# Designing a minibinder against a WYL domain-containing protein

The target is a WYL domain-containing protein from Alphaproteobacteria.

Target sequence: MPSVTFEAFRQAIVSKKQIVCTYHGLIREVCPHTLGYNQAGGEQALVFQFAGQSSKGLPPGGEWRCLDLSQVNSVSARDGQWHTAPNHSLPQTCVARVTAEVSH

Starting binder: GRKRIEFFVRLPRNITYREERRIIRFMREFLKREAKREGVPVFSAVYEVEPENGRQVVYWVLVVRKRDERKLRRIIRRAKRASRREMRRIRQ

The predicted pose of the binder on its target:
């Protein structure tokens, strides 16, 4: 059975909602784009972080992040502007097997 | 206003992930191309994959103008037919 966090991300993707969460001790404001599993079966999400905290600073406009969902806490979904970027260079290894994805 | 249009495609048993990904990409590109050709703006398109009875089922949600619902449903019927043909080709 998928985790509660995985299900929250799935619902946010289907409804194109923003997520606010804590990841590696930092508050992140993200638009989840791809959800699924890595090759080891771990729950993963490719998200676009458009606001919140970052250990190395967040570039203007935001940055793609690969989240290990077992390290994600305090998840809440909210309505808001959808934030994205054109083609991203994050490795395809973030999500090896896709369960849900924003395709447009 | 806008309307959410939902549909699904049931994929063959024992499909590999590579084949599943290829079919999903094929449908995405088909829907995009046909919507553009018929002047149907698509405000949102998302999909999810759920296992049901030993088969992967791809559920799609698209958001279009209410006035475009009939056009989009015709495009979806064509996409389903085209995807079945493409599935046969991929697996041969």
């Amino acid at each position: 059975m998928p985790s509660v966090t995985f299900e929250a991300f799935r619902q946010a993707i289907v409804s194109k909602k923003q997520i606010v969460c804590t990841y590696h001790g930092l508050i992140r404001e993200v638009c989840p784009h791809t959800l699924g599993y890595n090759q080891a079966g771990g729950e993963q999400a490719l998200v676009f972080q458009f606001a919140g905290q970052s250990s190395k600073g967040l570039p203007p406009g935001g940055e793609w992040r690969c989240l290990d969902l077992s390290q994600v806490n305090s998840v809440s979904a909210r309505d808001g502007q959808w934030h994205t970027a054109p083609n991203h260079s994050l490795p395809q290894t973030c999500v090896a097997r896709v369960t849900a994805e924003v395709s447009h | 206003g806008r309307k959410r249009i939902e549909f699904f495609v049931r994929l063959p048993r024992n499909i590999t992930y590579r084949e599943e990904r290829r079919i999903i990409r094929f449908m995405r590109e088909f829907l995009k191309r046909e919507a553009k050709r018929e002047g149907v703006p698509v405000f949102s398109a998302v999909y999810e994959v759920e296992p049901e009875n030993g088969r992967q089922v791809v559920y799609w949600v698209l958001v279009v103008r209410k006035r475009d619902e009939r056009k989009l449903r015709r495009i979806i019927r064509r996409a389903k037919r085209a995807s079945r043909r493409e599935m046969r080709r991929i697996r041969q």

All structures described here, and every gain, loss or tie, are computational estimates rather than measurements.

## The binder's second strand and its neighbors

The first variant, V46->F/Y47->L, was computed to be strongly unfavorable relative to the starting design, which remained the baseline. Both positions lay on the binder's second strand, which paired with a target strand through backbone hydrogen bonds. V46 had rested against target V14, K16 and V102. Y47 had lain against target V98 and E101, hydrogen bonding to E101 through both backbone and side chain. The variant had no reliable bound model. Phenylalanine may have been too bulky at 46, and leucine lacks the hydroxyl of tyrosine, but the two effects could not be separated.

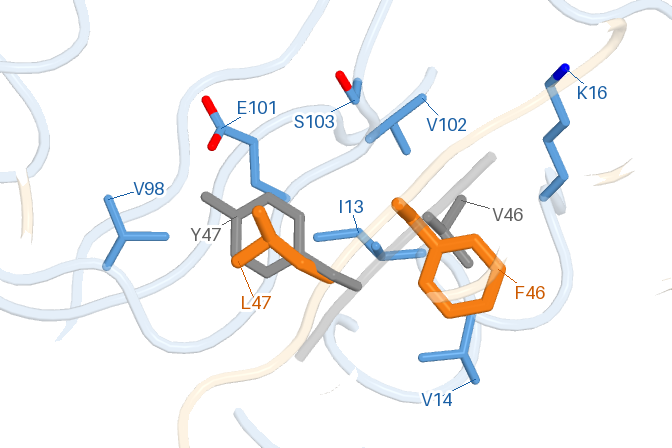
Binder changes V46->F/Y47->L, with old side chains in gray, new ones in orange and target residues, including V14, K16, V98, E101 and V102, in blue. In every panel, a dashed line is a polar contact in that particular model; the text follows the consensus of the predictions, so the two can differ.

R4->S/V46->T was expected to reduce affinity, and again no trustworthy complex emerged. R4, on the binder's first strand, had only grazed target V14. Threonine has nearly the shape of valine but swaps a methyl for a hydroxyl, which would be poorly satisfied against target V14 and V102. That was a plausible cost, although losing the arginine could also have mattered.

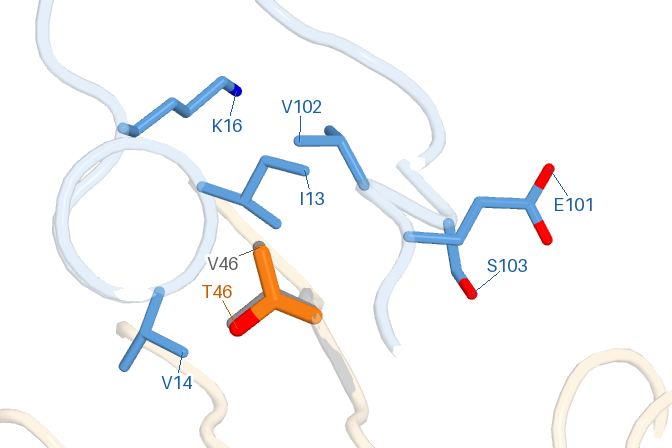
Binder change V46->T beside target I13, V14, K16 and V102.

Farther along the second strand, E50->D was computed to be neutral. The glutamate had made only marginal contact with target R10, whereas the shorter aspartate formed a salt bridge with it. Binder S44 also gained a hydrogen bond to target K16, and binder V46 shifted from target V14 to I13. The new polar contacts brought no net benefit, perhaps because charged groups near a surface are already well satisfied by water. The baseline kept E50.

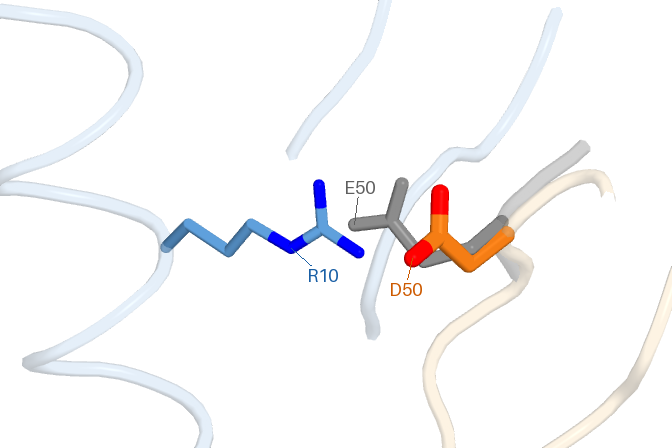
Binder change E50->D next to target R10.

A large reduction in affinity was expected for E20->Y/A45->V. E20, on the binder's first helix, had been at the fringe of target V98. A45 had been more involved, pairing its backbone with target S103 and H104 and lying against H104. With both changes, the binder could not be placed with confidence. A new aromatic ring on the helix or a branched side chain at this end of the strand might have disturbed the fit, but the variant did not show which.

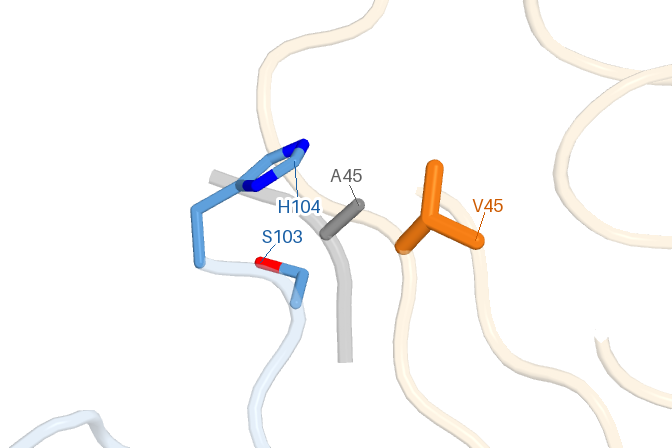
Binder change A45->V near target S103 and H104.

R28->N/V46->N was computed to be unfavorable and likewise gave no dependable bound structure. Binder R28 had reached from the first helix to target S103, a distance that asparagine might not span. At 46, the change put a polar amide where valine had met target V14 and V102. As with threonine, a polar group probably suited this greasy spot poorly, though here too a second change clouded the result.

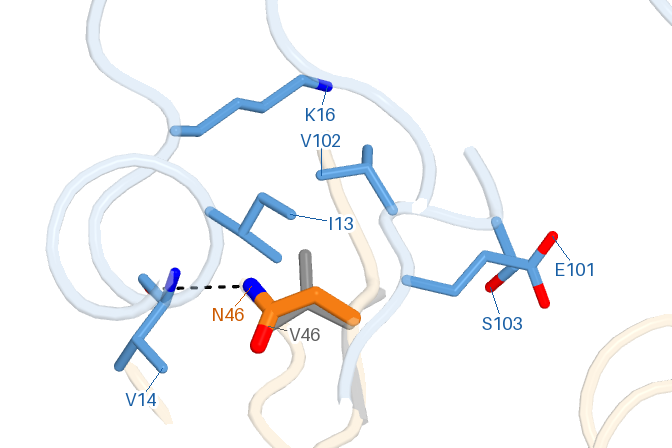
Binder change V46->N among target I13, V14, K16 and V102.

## Around target R10, V14 and K16

E48->Y, on the second strand, was expected to enhance affinity greatly and became the new baseline. The glutamate had formed a salt bridge with target R10 and touched A100. Tyrosine gave up the salt bridge but lay against R10, V14 and A100 together, spanning the target's helix and strand. Binder V46 also picked up target I13, while A45 lost one hydrogen bond to S103.

The likely lesson was that this patch rewarded coverage more than charge pairing. Arginine has a long aliphatic stem and a flat guanidinium group, both good partners for an aromatic ring, and the neighboring valine and alanine offer only hydrocarbon side chains.

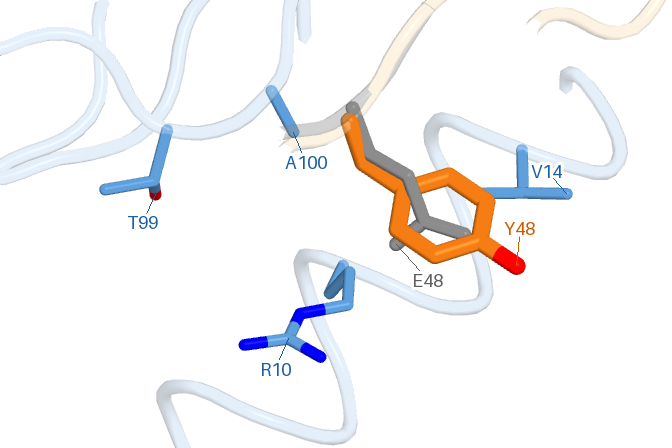
Binder change E48->Y against target R10, V14, T99 and A100.

S44->A made essentially no computed difference and was not kept. Near the start of the second strand, serine and alanine alike only skimmed target K16 and H104. The hydroxyl apparently contributed little, so either small residue could serve.

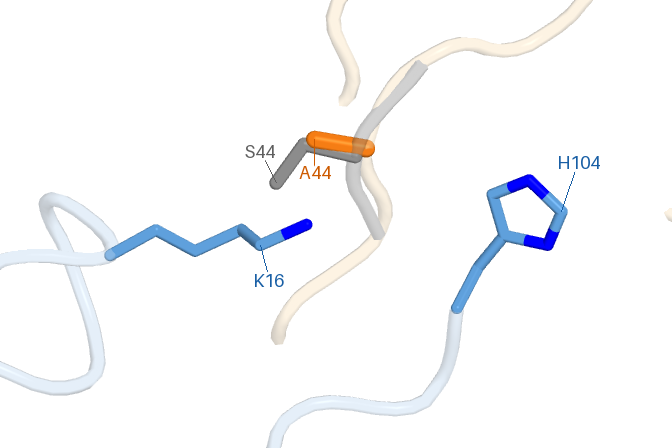
Binder change S44->A near target K16 and H104.

## The strand pairing from target T99 to H104

V49->Y was computed to be highly unfavorable. The valine had engaged the target through a backbone hydrogen bond with T99. Tyrosine preserved that bond and added side-chain contact with V98 and T99, while binder E20 gained a salt bridge to target R97. These contacts did not explain the decline. Neighboring side chains on a strand point in opposite directions, so 49 faced different surroundings from 48, and a large ring there may have strained the binder's own packing.

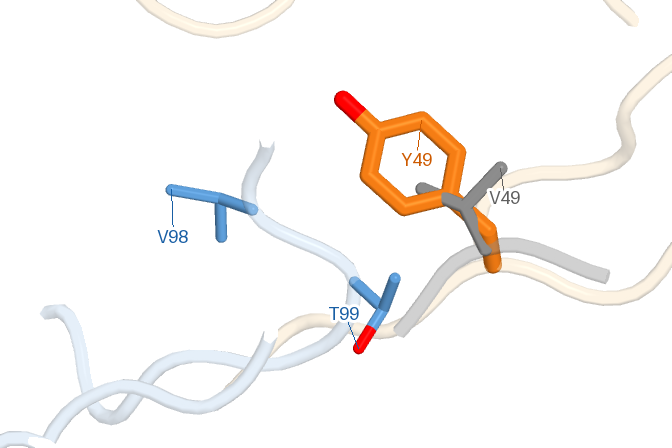
Binder change V49->Y beside target V98 and T99.

V49->A was also expected to reduce affinity, though less severely. The backbone bond to target T99 survived, and no other contact changed. Since both a larger and a smaller residue fared worse, valine may have supplied the right volume along with a strong preference for strand conformation, holding the backbone ready to pair. V49 stayed.

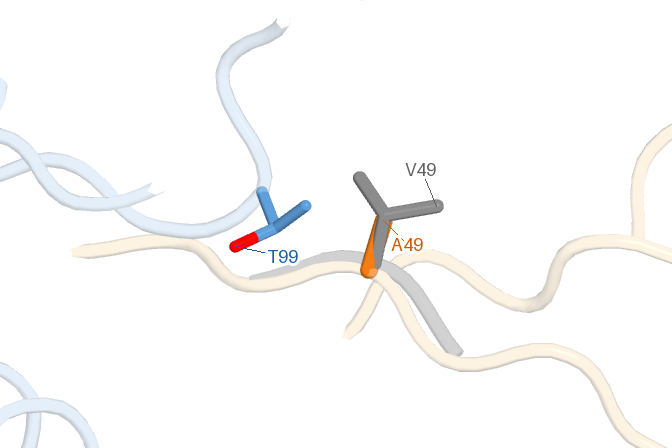
Binder change V49->A opposite target T99.

The pair R21->M/A45->L was computed to be favorable, and both changes entered the baseline. On the first helix, R21 had lain against target V98 and formed a salt bridge with E101, whereas methionine only brushed V98. At 45, leucine kept the backbone pairing with target S103 and added side-chain contact there, but lost the pairing with H104. Binder V42 also lost its hydrogen bond to H104.

The prediction therefore improved while several polar contacts disappeared. Leucine may have covered the strand end better, or methionine may have been cheaper than arginine to bury partly, but neither change was tried alone.

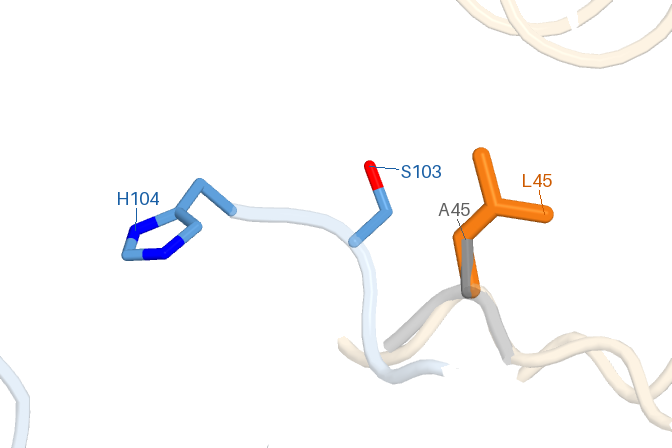
Binder change A45->L at target S103 and H104.

## The strand's side chains and the adjoining helix

F43->L/Y48->M was expected to reduce affinity. Binder F43 had made a backbone hydrogen bond to target K16, which faded to a glancing contact with leucine. Methionine at 48 reached the same target residues as tyrosine: R10, V14 and A100. Binder E20 gained a salt bridge to target R97 and Y47 gained contact with V98, without making up the difference. A flexible chain may have covered the patch less effectively than a flat ring, although the change at 43 could equally have been responsible.

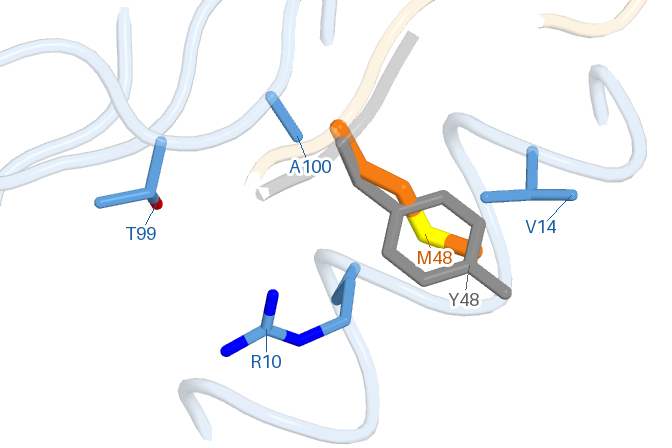
Binder change Y48->M against target R10, V14, T99 and A100.

Y47->S/E50->N was computed to be very unfavorable, leaving no credible model of the complex. In the baseline, Y47 lay along target E101 and hydrogen bonded to it through backbone and side chain, while E50 now formed a salt bridge with target R10. Serine retains a hydroxyl but has neither the reach nor the surface of tyrosine, and asparagine has no charge. Both variants that replaced Y47 had lost a reliable pose, which suggested an important role for it, though each carried a second change.

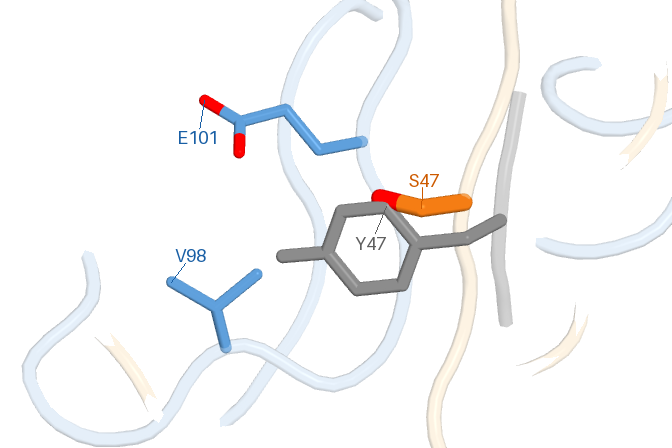
Binder change Y47->S near target V98 and E101.

On its own, Y48->D was expected to reduce affinity sharply. It removed the ring that had covered target R10, V14 and A100, and the binding mode became uncertain. An acid beside R10 might look attractive, but aspartate is short, favors strands poorly and would bring charge close to nonpolar side chains. Together with the earlier gain over glutamate, this supported a large, mostly nonpolar residue at 48.

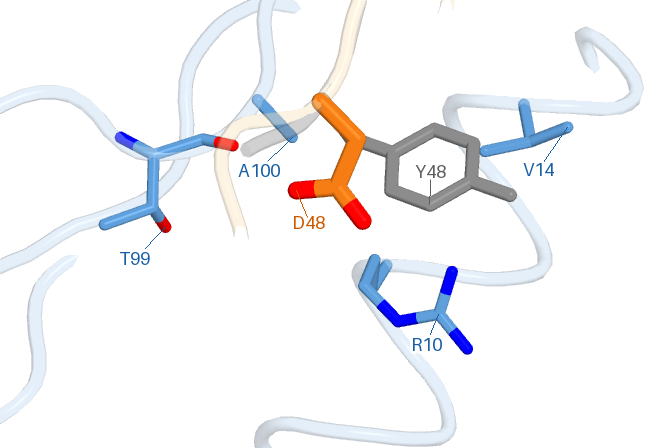
Binder change Y48->D, with the variant laid onto the earlier design's pose, near target R10, V14, T99 and A100.

L45->P was computed to be unfavorable. Proline still touched target S103 and kept a backbone hydrogen bond with it, and binder Y47 gained contact with target V98, so the contacts offered no clear explanation. Proline has no backbone NH and restricts the chain's geometry, which may have made it an awkward member of a paired strand.

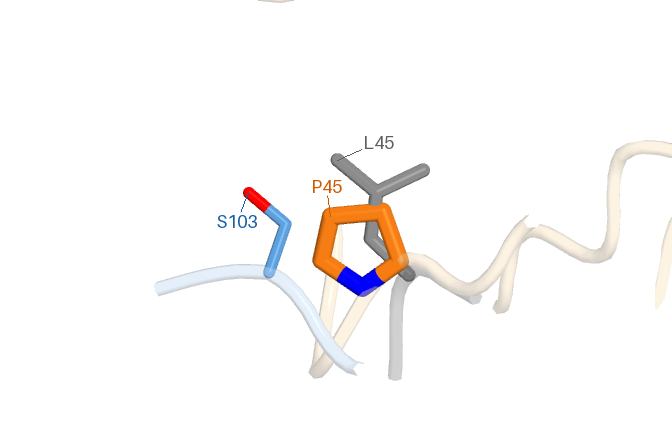
Binder change L45->P opposite target S103.

For Y17->F/L45->G, the expected reduction in affinity was large. On the first helix, phenylalanine still rested on target R97 but lacked the hydroxyl through which Y17 had bonded to the backbone of V98. Glycine lost leucine's side-chain contact with target S103, yet made backbone bonds with S103 and H104. Binder K32 and V42 also gained contact with H104, and V46 a backbone bond to S103. The extra contacts at the target's tail evidently did not compensate. The missing hydroxyl, the flexibility of glycine, or both could have been to blame.

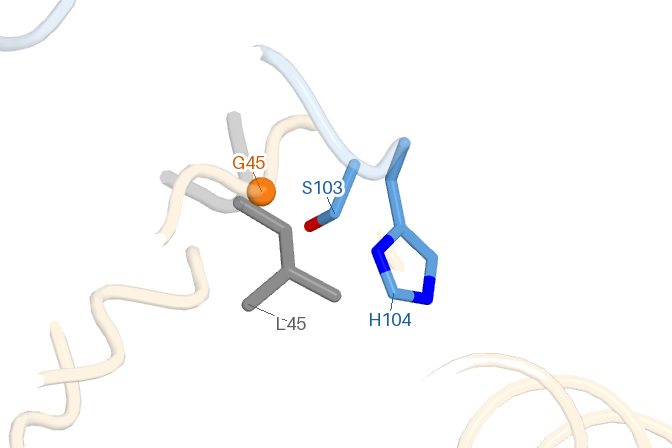
Binder change L45->G near target S103 and H104.

V46->A was computed to be favorable and was carried forward. Valine had been touching target I13, V14 and V102, while alanine touched only V102, and binder L45 lost its side-chain contact with target S103. Less contact did not itself explain the gain. One reading was that space here was tight and a methyl group let the strands settle more comfortably while staying nonpolar. That would fit the poor showing of the variants carrying phenylalanine, threonine or asparagine at 46, although those had other changes too.

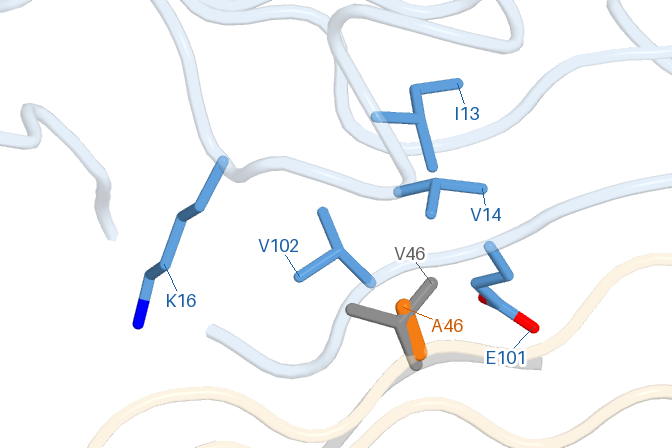
Binder change V46->A facing target I13, V14, K16 and V102.

## The resulting interface

The best design combined R21->M/A45->L/V46->A/E48->Y. It was expected to enhance affinity greatly over the starting binder, and its interface was modelled with confidence.

Final binder: GRKRIEFFVRLPRNITYREEMRIIRFMREFLKREAKREGVPVFSLAYYVEPENGRQVVYWVLVVRKRDERKLRRIIRRAKRASRREMRRIRQ

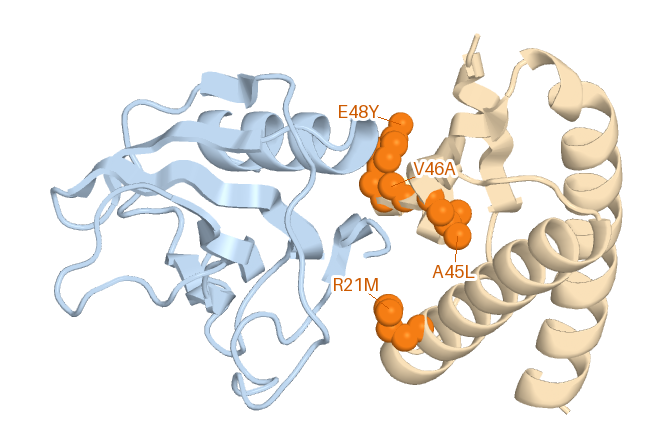
The final complex, with the target in pale blue, the binder in pale orange and side chains that differ from the start as orange spheres.

For this target, the predictions favored a binder strand whose positions 45, 47 and 49 paired with the backbone of target S103, E101 and T99. The clearest side-chain preference was tyrosine at 48, covering target R10, V14 and A100. Position 46 favored a small nonpolar residue against V102, and 49 favored valine over both alanine and tyrosine. Y47 along E101 and Y17 at R97 and V98 looked worth preserving, and L45 and M21 were favorable together, though this evidence came largely from paired changes.

Around that core, binder E50 and R28 formed salt bridges with target R10 and E101, binder R4 and F43 hydrogen bonded to target S15 and K16, and binder M21 and V61 rested on target V98 and V14, respectively. Conservative swaps at 44 and 50 were neutral.

The predictions argued against an acid at 48 and proline at 45 and, less certainly, against glycine at 45, bulky or polar residues at 46, and removing the Y17 hydroxyl. Overall, they favored side chains sized to their sites on a well-paired strand, and extra contacts or salt bridges alone were a poor guide.